The target was a type II toxin-antitoxin system RelE/ParE family toxin from Duganella.

Target sequence: MSNPSGTSAKCTIRWSSPAEAAMRKTLDHIFLQDPFAAAMVKKRLTAALDVISLQPNIGTPARTKSPRRFPIPKTGHVIEYRFAGNQVVITRWARHAQVRKL

Starting nanobody, numbered sequentially along the chain: QVQLQESGGGLVQAGGSLRLSCAASGSTDLIFTRGWYRQAPGKEREFVAGIRWLGGTKYADSVKGRFTISRDNDTVYLQMNSLKPEDTAVYYCAAYGADEPRRSARKYYWGQGTQVTVSS

All structures and outcomes here came from computational prediction rather than measurement, and real binding may differ.

## Design 1: R106D

With the starting nanobody as the reference, R106D in CDR3 was predicted to bind far worse. Arg106 had hydrogen-bonded to the backbone of target Phe31 and rested against Phe31 and Pro35. The mutant could not be placed reliably, perhaps because aspartate is too short for that reach and cannot donate a hydrogen bond.

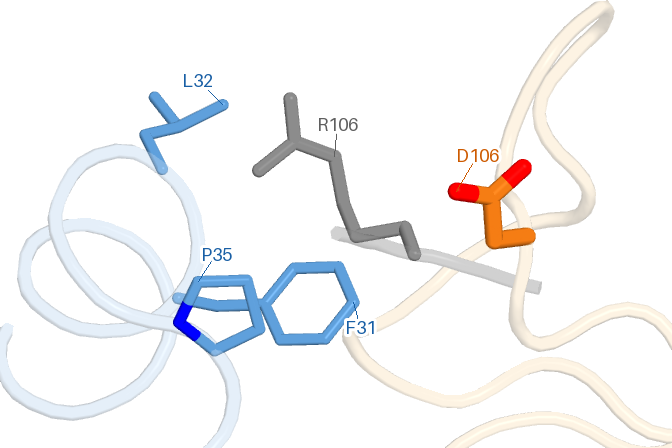
R106D overlaid on the reference pose near target Phe31, Leu32 and Pro35, with the old side chain gray, the new one orange and target residues blue. The close-ups each come from a single predicted structure, whose polar contacts are dashed; a bond that most other predictions lack is treated as absent in the text.

## Design 2: I31E/R103Y

The pair I31E/R103Y was predicted to impair binding severely. In the reference, the backbone of CDR1 Ile31 bonded to target Lys42, while CDR3 Arg103 lay against target Phe36 and shared a backbone hydrogen bond with it. No dependable complex emerged, and the blame could not be divided between the mutations.

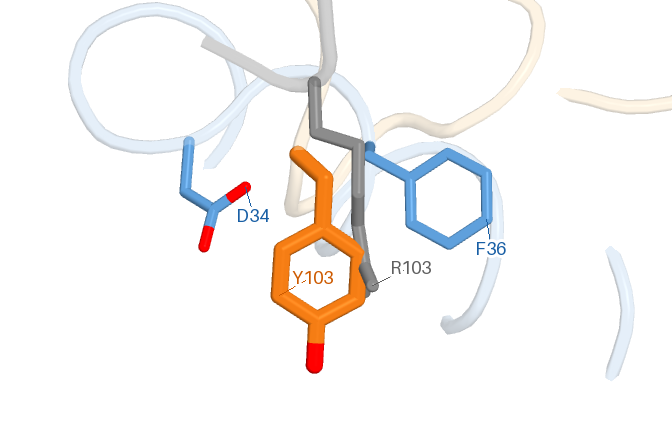
R103Y overlaid on the reference pose beside target Asp34 and Phe36.

## Design 3: F32W

F32W in CDR1 was predicted to bind worse. Binder Phe32 had nestled among target Phe31, Ala38, Ala39 and Lys42. Tryptophan reached Leu27 and hydrogen-bonded to Asp28 but left Ala39, and binder Asp29 lost its backbone bond to target Lys42. The larger ring probably sat differently and disturbed the loop.

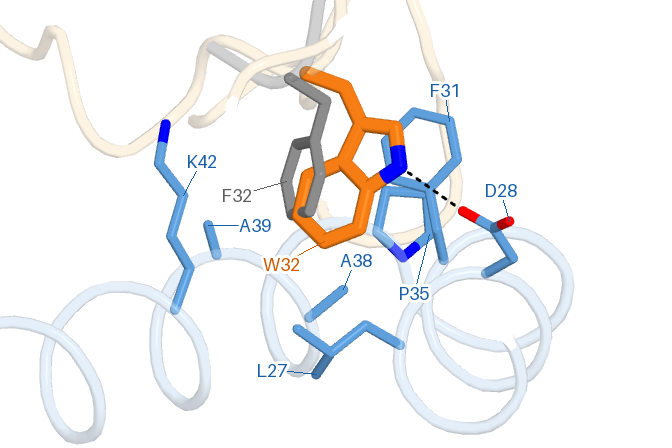
F32W among target Leu27, Asp28, Phe31, Ala38, Ala39 and Lys42.

## Design 4: R103G

Predicted binding was worse with R103G. Glycine only grazed target Asp34, Pro35 and Phe36, lacking both arginine's packing and its backbone bond with Phe36. A side chain here may help hold the main chain in position for that bond.

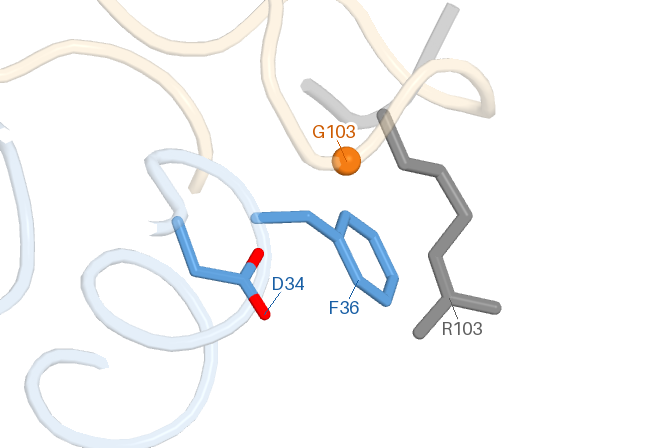
R103G beside target Asp34 and Phe36.

## Design 5: L54F

L54F in CDR2 was predicted to improve binding. Leucine had touched target Trp15 and Met23. Phenylalanine kept these, extended to Glu20 and Arg24, and hydrogen-bonded to Arg24 through its backbone, although the Arg24 contacts did not persist in later models. The broad ring likely covered this largely nonpolar patch more fully. This design became the reference.

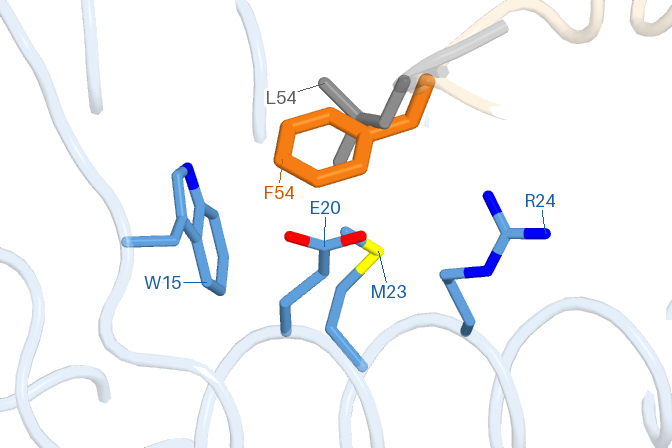
L54F with target Trp15, Glu20, Met23 and Arg24.

## Design 6: W53Q

The new reference was predicted to bind far worse once W53Q was added. Trp53 in CDR2 had spanned target Met23, Leu27 and Lys42, and with glutamine the position of the nanobody became uncertain. A smaller, polar side chain presumably could not replace the indole against these hydrocarbon-rich residues.

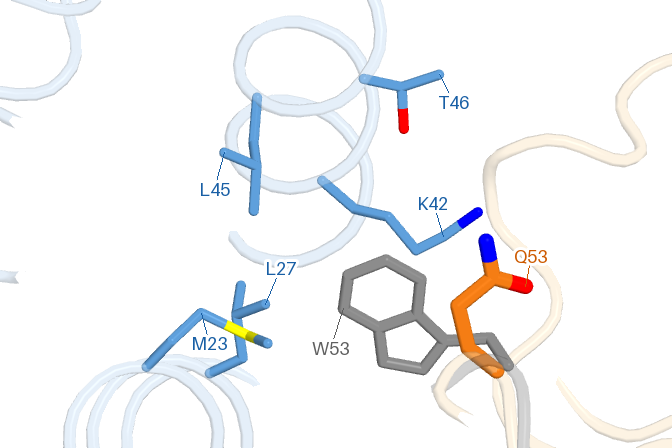
W53Q overlaid on the reference pose near target Met23, Leu27, Lys42, Leu45 and Thr46.

## Design 7: E100G

E100G in CDR3 was predicted to impair binding. Glu100 had leaned on target Phe36, whereas glycine made no lasting contact. Binder Arg103 also lost its packing and backbone bond with Phe36, and a new contact between binder Trp53 and target Leu45 did not compensate. Glycine may have loosened the loop.

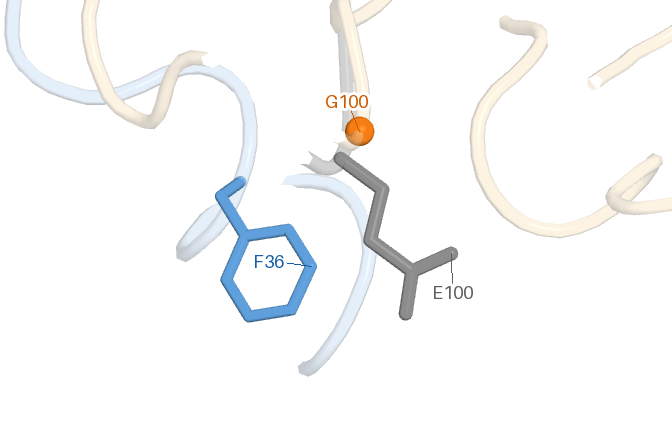
E100G next to target Phe36.

## Design 8: R52K

With R52K in CDR2, the design was predicted to bind about as well as the reference, which was retained. Arg52 had formed a salt bridge with target Asp28 while lying near the like-charged Arg24. Lysine stayed near Arg24 and lost the bridge, suggesting that this ion pair contributed little.

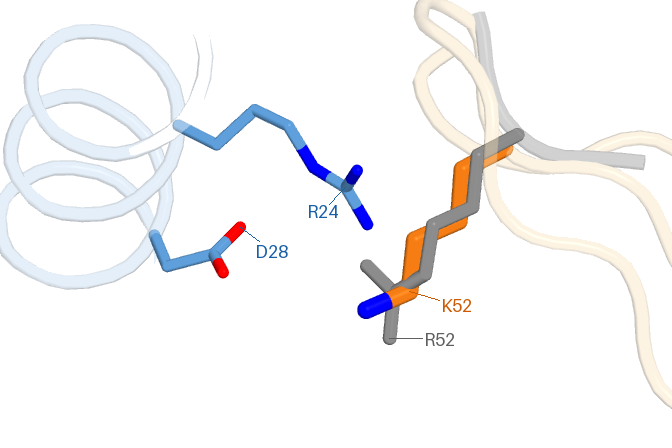
R52K with target Arg24 and Asp28.

## Design 9: W53F

W53F was predicted to bind far worse. Phenylalanine kept tryptophan's contact with target Lys42 but gave up Met23 and Leu27, and neighboring binder Phe54 exchanged target Glu20 for Leu45. As with glutamine, the replacement seemed too small to span the site, so aromatic character alone was not enough.

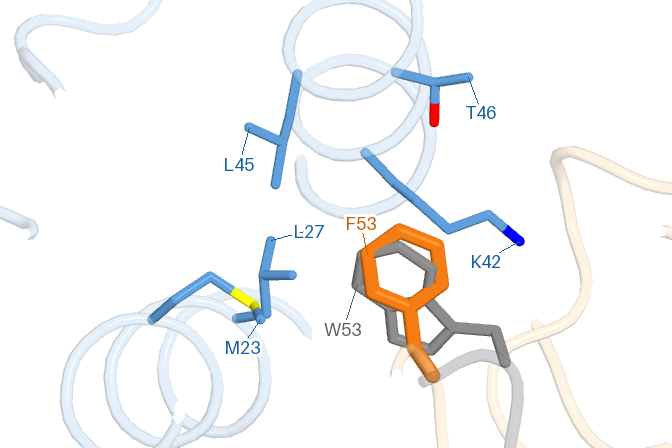
W53F among target Met23, Leu27, Lys42, Leu45 and Thr46.

## Design 10: D29N/L30Y

The CDR1 pair D29N/L30Y left predicted binding essentially unchanged and was not carried forward. Asn29 kept aspartate's contacts with target Lys42 and Lys43 and added hydrogen bonds to the backbone of Ala39 and Lys43. Tyr30 extended leucine's contact with target Phe36 to Ala39 and Met40. Binder Glu100 lost Phe36, however, which may have offset these gains.

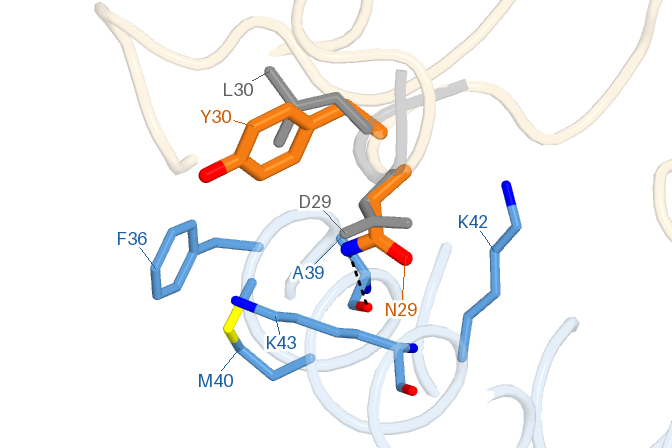
D29N/L30Y with target Phe36, Ala39, Met40, Lys42 and Lys43.

## Design 11: R52K/G97K

Combining R52K with G97K was predicted to impair binding greatly. Arg52 had paired with target Asp28, and CDR3 Gly97 had only brushed target Phe31. The mutant had no trustworthy placement. Since R52K alone had been neutral, G97K was the likelier cause, possibly because lysine crowded the interface or altered the loop's shape.

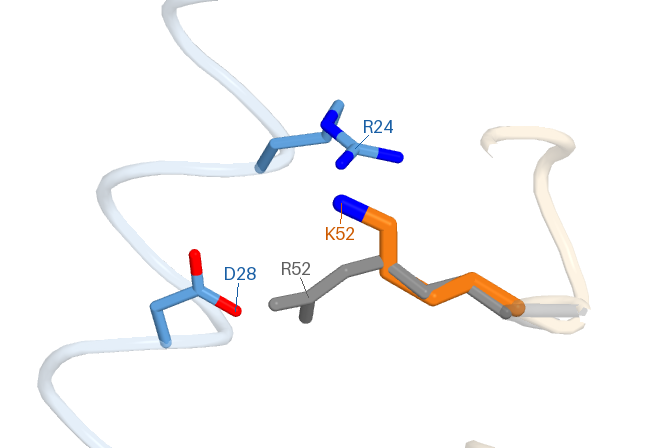
R52K overlaid on the reference pose near target Arg24 and Asp28.

## Design 12: D29W/R103H

D29W/R103H was predicted to bind better. Trp29 preserved aspartate's backbone bond to target Lys42 and its contact with Lys43, while spreading over Phe36, Ala39 and Met40. His103 kept arginine's packing and backbone bond with target Phe36. The added nonpolar coverage was a plausible explanation, but neither mutation was tried alone. Both joined L54F in the reference.

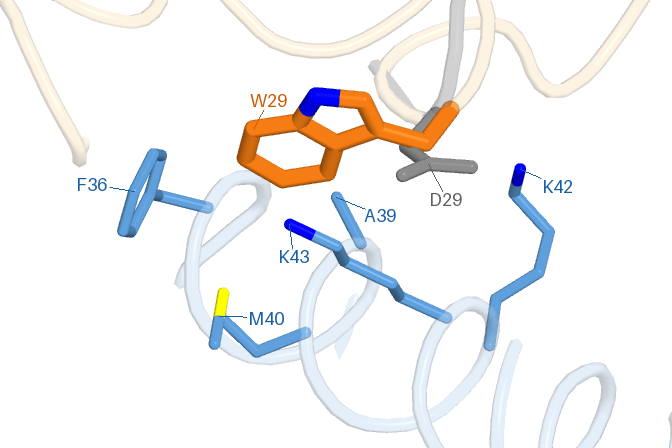
D29W with target Phe36, Ala39, Met40, Lys42 and Lys43.

## Design 13: F54V/E100Y

Against this reference, F54V/E100Y was predicted to bind far worse. Val54 still touched target Glu20 and Met23 but no longer reached Trp15, while Tyr100 met target Phe36 as glutamate had. Losing Trp15 fitted the earlier preference for a larger residue at 54, although tyrosine could also have contributed.

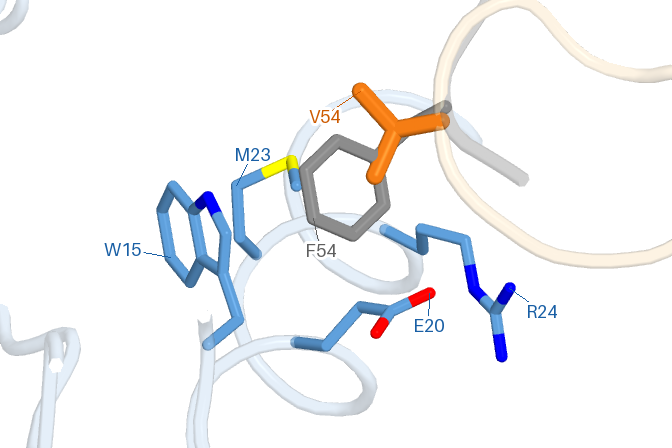
F54V with target Trp15, Glu20, Met23 and Arg24.

## Design 14: F32R/A98P

F32R/A98P was predicted to impair binding sharply. The nanobody moved to a different pose. Arg32 abandoned the phenylalanine site around target Phe31 and Ala38, forming a salt bridge with Glu20 near the like-charged Arg24. In CDR3, Ala98 had rested on target Pro35, but Pro98 merely skimmed Arg24. Either the new charge or proline's rigid backbone could have upset the original fit.

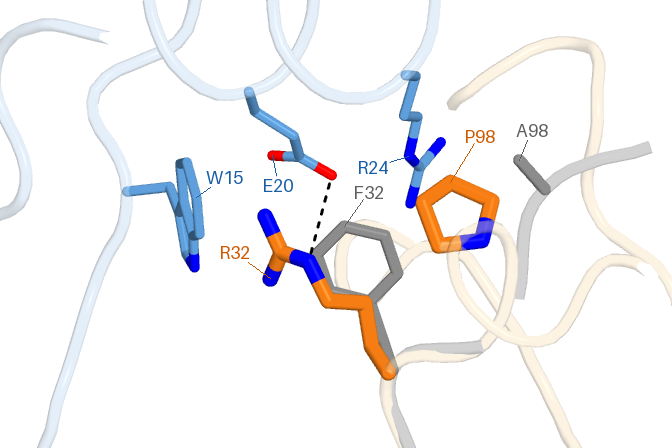
F32R/A98P, with the old binder overlaid on the new pose, near target Trp15, Glu20 and Arg24.

## Design 15: A98L/H103W

Predicted binding was much worse with A98L/H103W. Ala98 and His103 had sat against target Pro35 and Phe36, respectively, and the mutant gave no reliable arrangement. Enlarging both side chains may have crowded CDR3 against the target, though their separate effects were unknown.

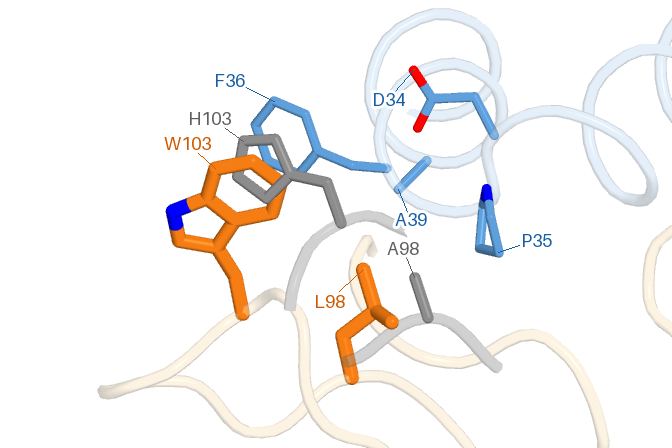
A98L/H103W near target Asp34, Pro35, Phe36 and Ala39.

## Design 16: F32Y

F32Y was predicted to bind far worse. Tyrosine kept target Phe31 but left Ala38, Ala39 and Lys42, instead touching and hydrogen-bonding to Leu27 and Asp28. Binder Trp29 also lost target Lys43, and binder Glu100 lost Phe36. As with tryptophan, a ring bearing a hydrogen-bond donor seemed to shift toward Asp28 at the expense of the original fit.

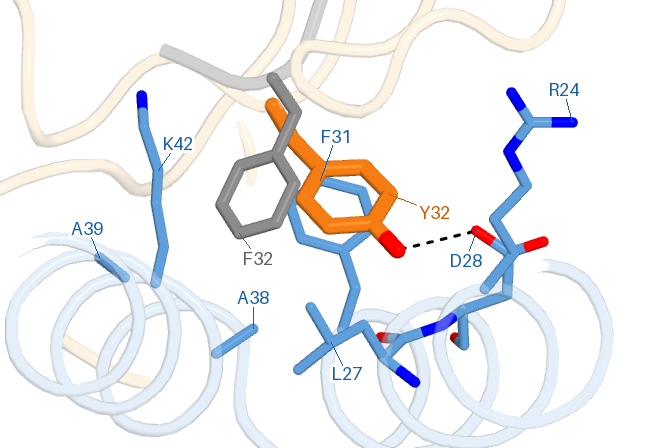
F32Y among target Leu27, Asp28, Phe31, Ala38, Ala39 and Lys42.

## Design 17: F32D

A large predicted impairment of binding followed F32D. The model could not settle on a complex. A short, charged aspartate was probably unable to fill the mostly nonpolar space that phenylalanine had occupied among target Phe31, Ala38, Ala39 and Lys42.

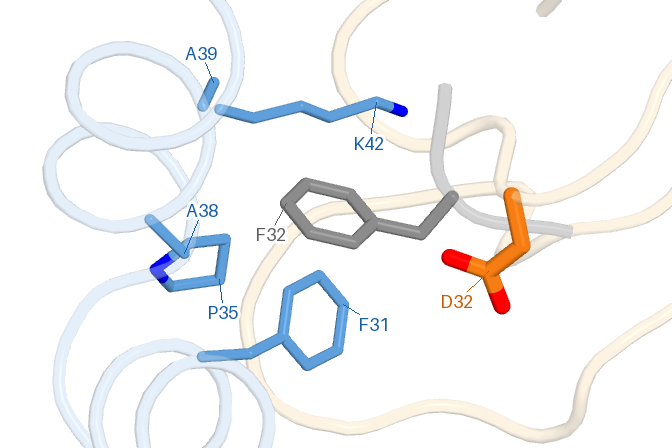
F32D with target Phe31, Pro35, Ala38, Ala39 and Lys42.

## Design 18: G97Y/H103F

G97Y/H103F was predicted to bind far worse. Gly97 had lain just within reach of target Phe31, and His103 had held target Phe36. With no credible pose to inspect, crowding by either new ring remained only a possible explanation.

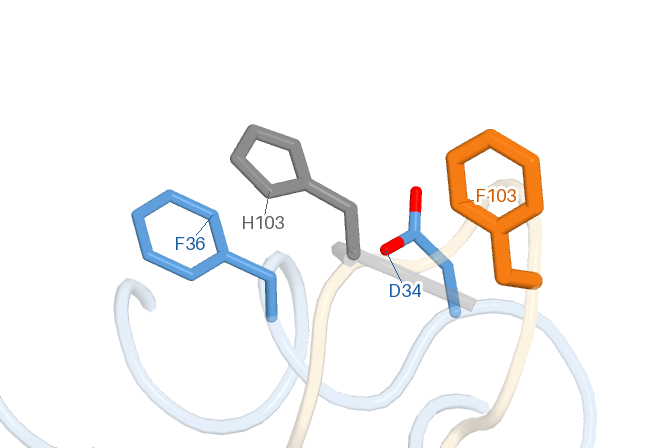
H103F overlaid on the reference pose beside target Asp34 and Phe36.

## The best design and what the target favored

Design 12, carrying D29W/L54F/R103H, was the best overall. It was predicted to bind better than the starting nanobody, with moderate confidence in the modelled interface.

Final sequence: QVQLQESGGGLVQAGGSLRLSCAASGSTWLIFTRGWYRQAPGKEREFVAGIRWFGGTKYADSVKGRFTISRDNDTVYLQMNSLKPEDTAVYYCAAYGADEPRHSARKYYWGQGTQVTVSS

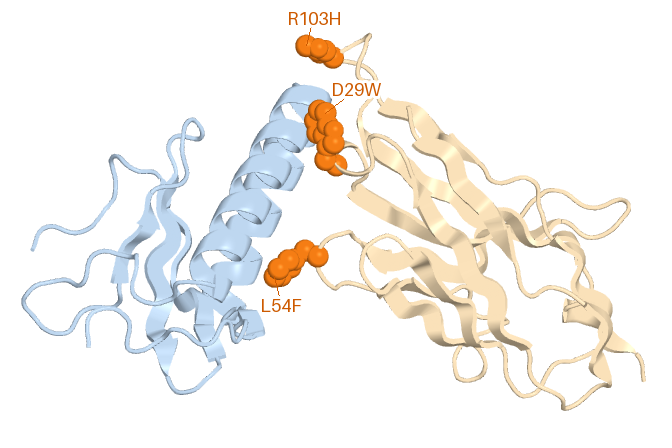
The final complex, with the target pale blue, the binder pale orange and side chains that differ from the start shown as orange spheres.

The predictions favored well-fitted aromatic side chains across a mostly helical target surface. Binder position 32 needed phenylalanine among target Phe31, Ala38, Ala39 and Lys42, and position 53 needed tryptophan across Met23, Leu27 and Lys42. Phenylalanine outperformed leucine at 54, against target Trp15, Glu20 and Met23. Tryptophan at 29 covered target Phe36, Ala39 and Met40, although its benefit was seen only together with His103. The backbones of binder residues 29 and 31 bonded to target Lys42.

In CDR3, the predictions favored keeping Arg106 against target Phe31 and Pro35, Glu100 against Phe36, and histidine or arginine at 103 with its backbone bond to Phe36. The salt bridge from binder Arg52 appeared dispensable.

The changes to avoid were larger or polar residues at 32, smaller ones at 53, glycine at 100 or 103, and aspartate at 106. Replacing Gly97 or Ala98, or putting tyrosine, tryptophan or phenylalanine at 103, also fared poorly, but these were tried only in pairs. Extra hydrogen bonds did not improve predicted binding when they came at the cost of existing packing.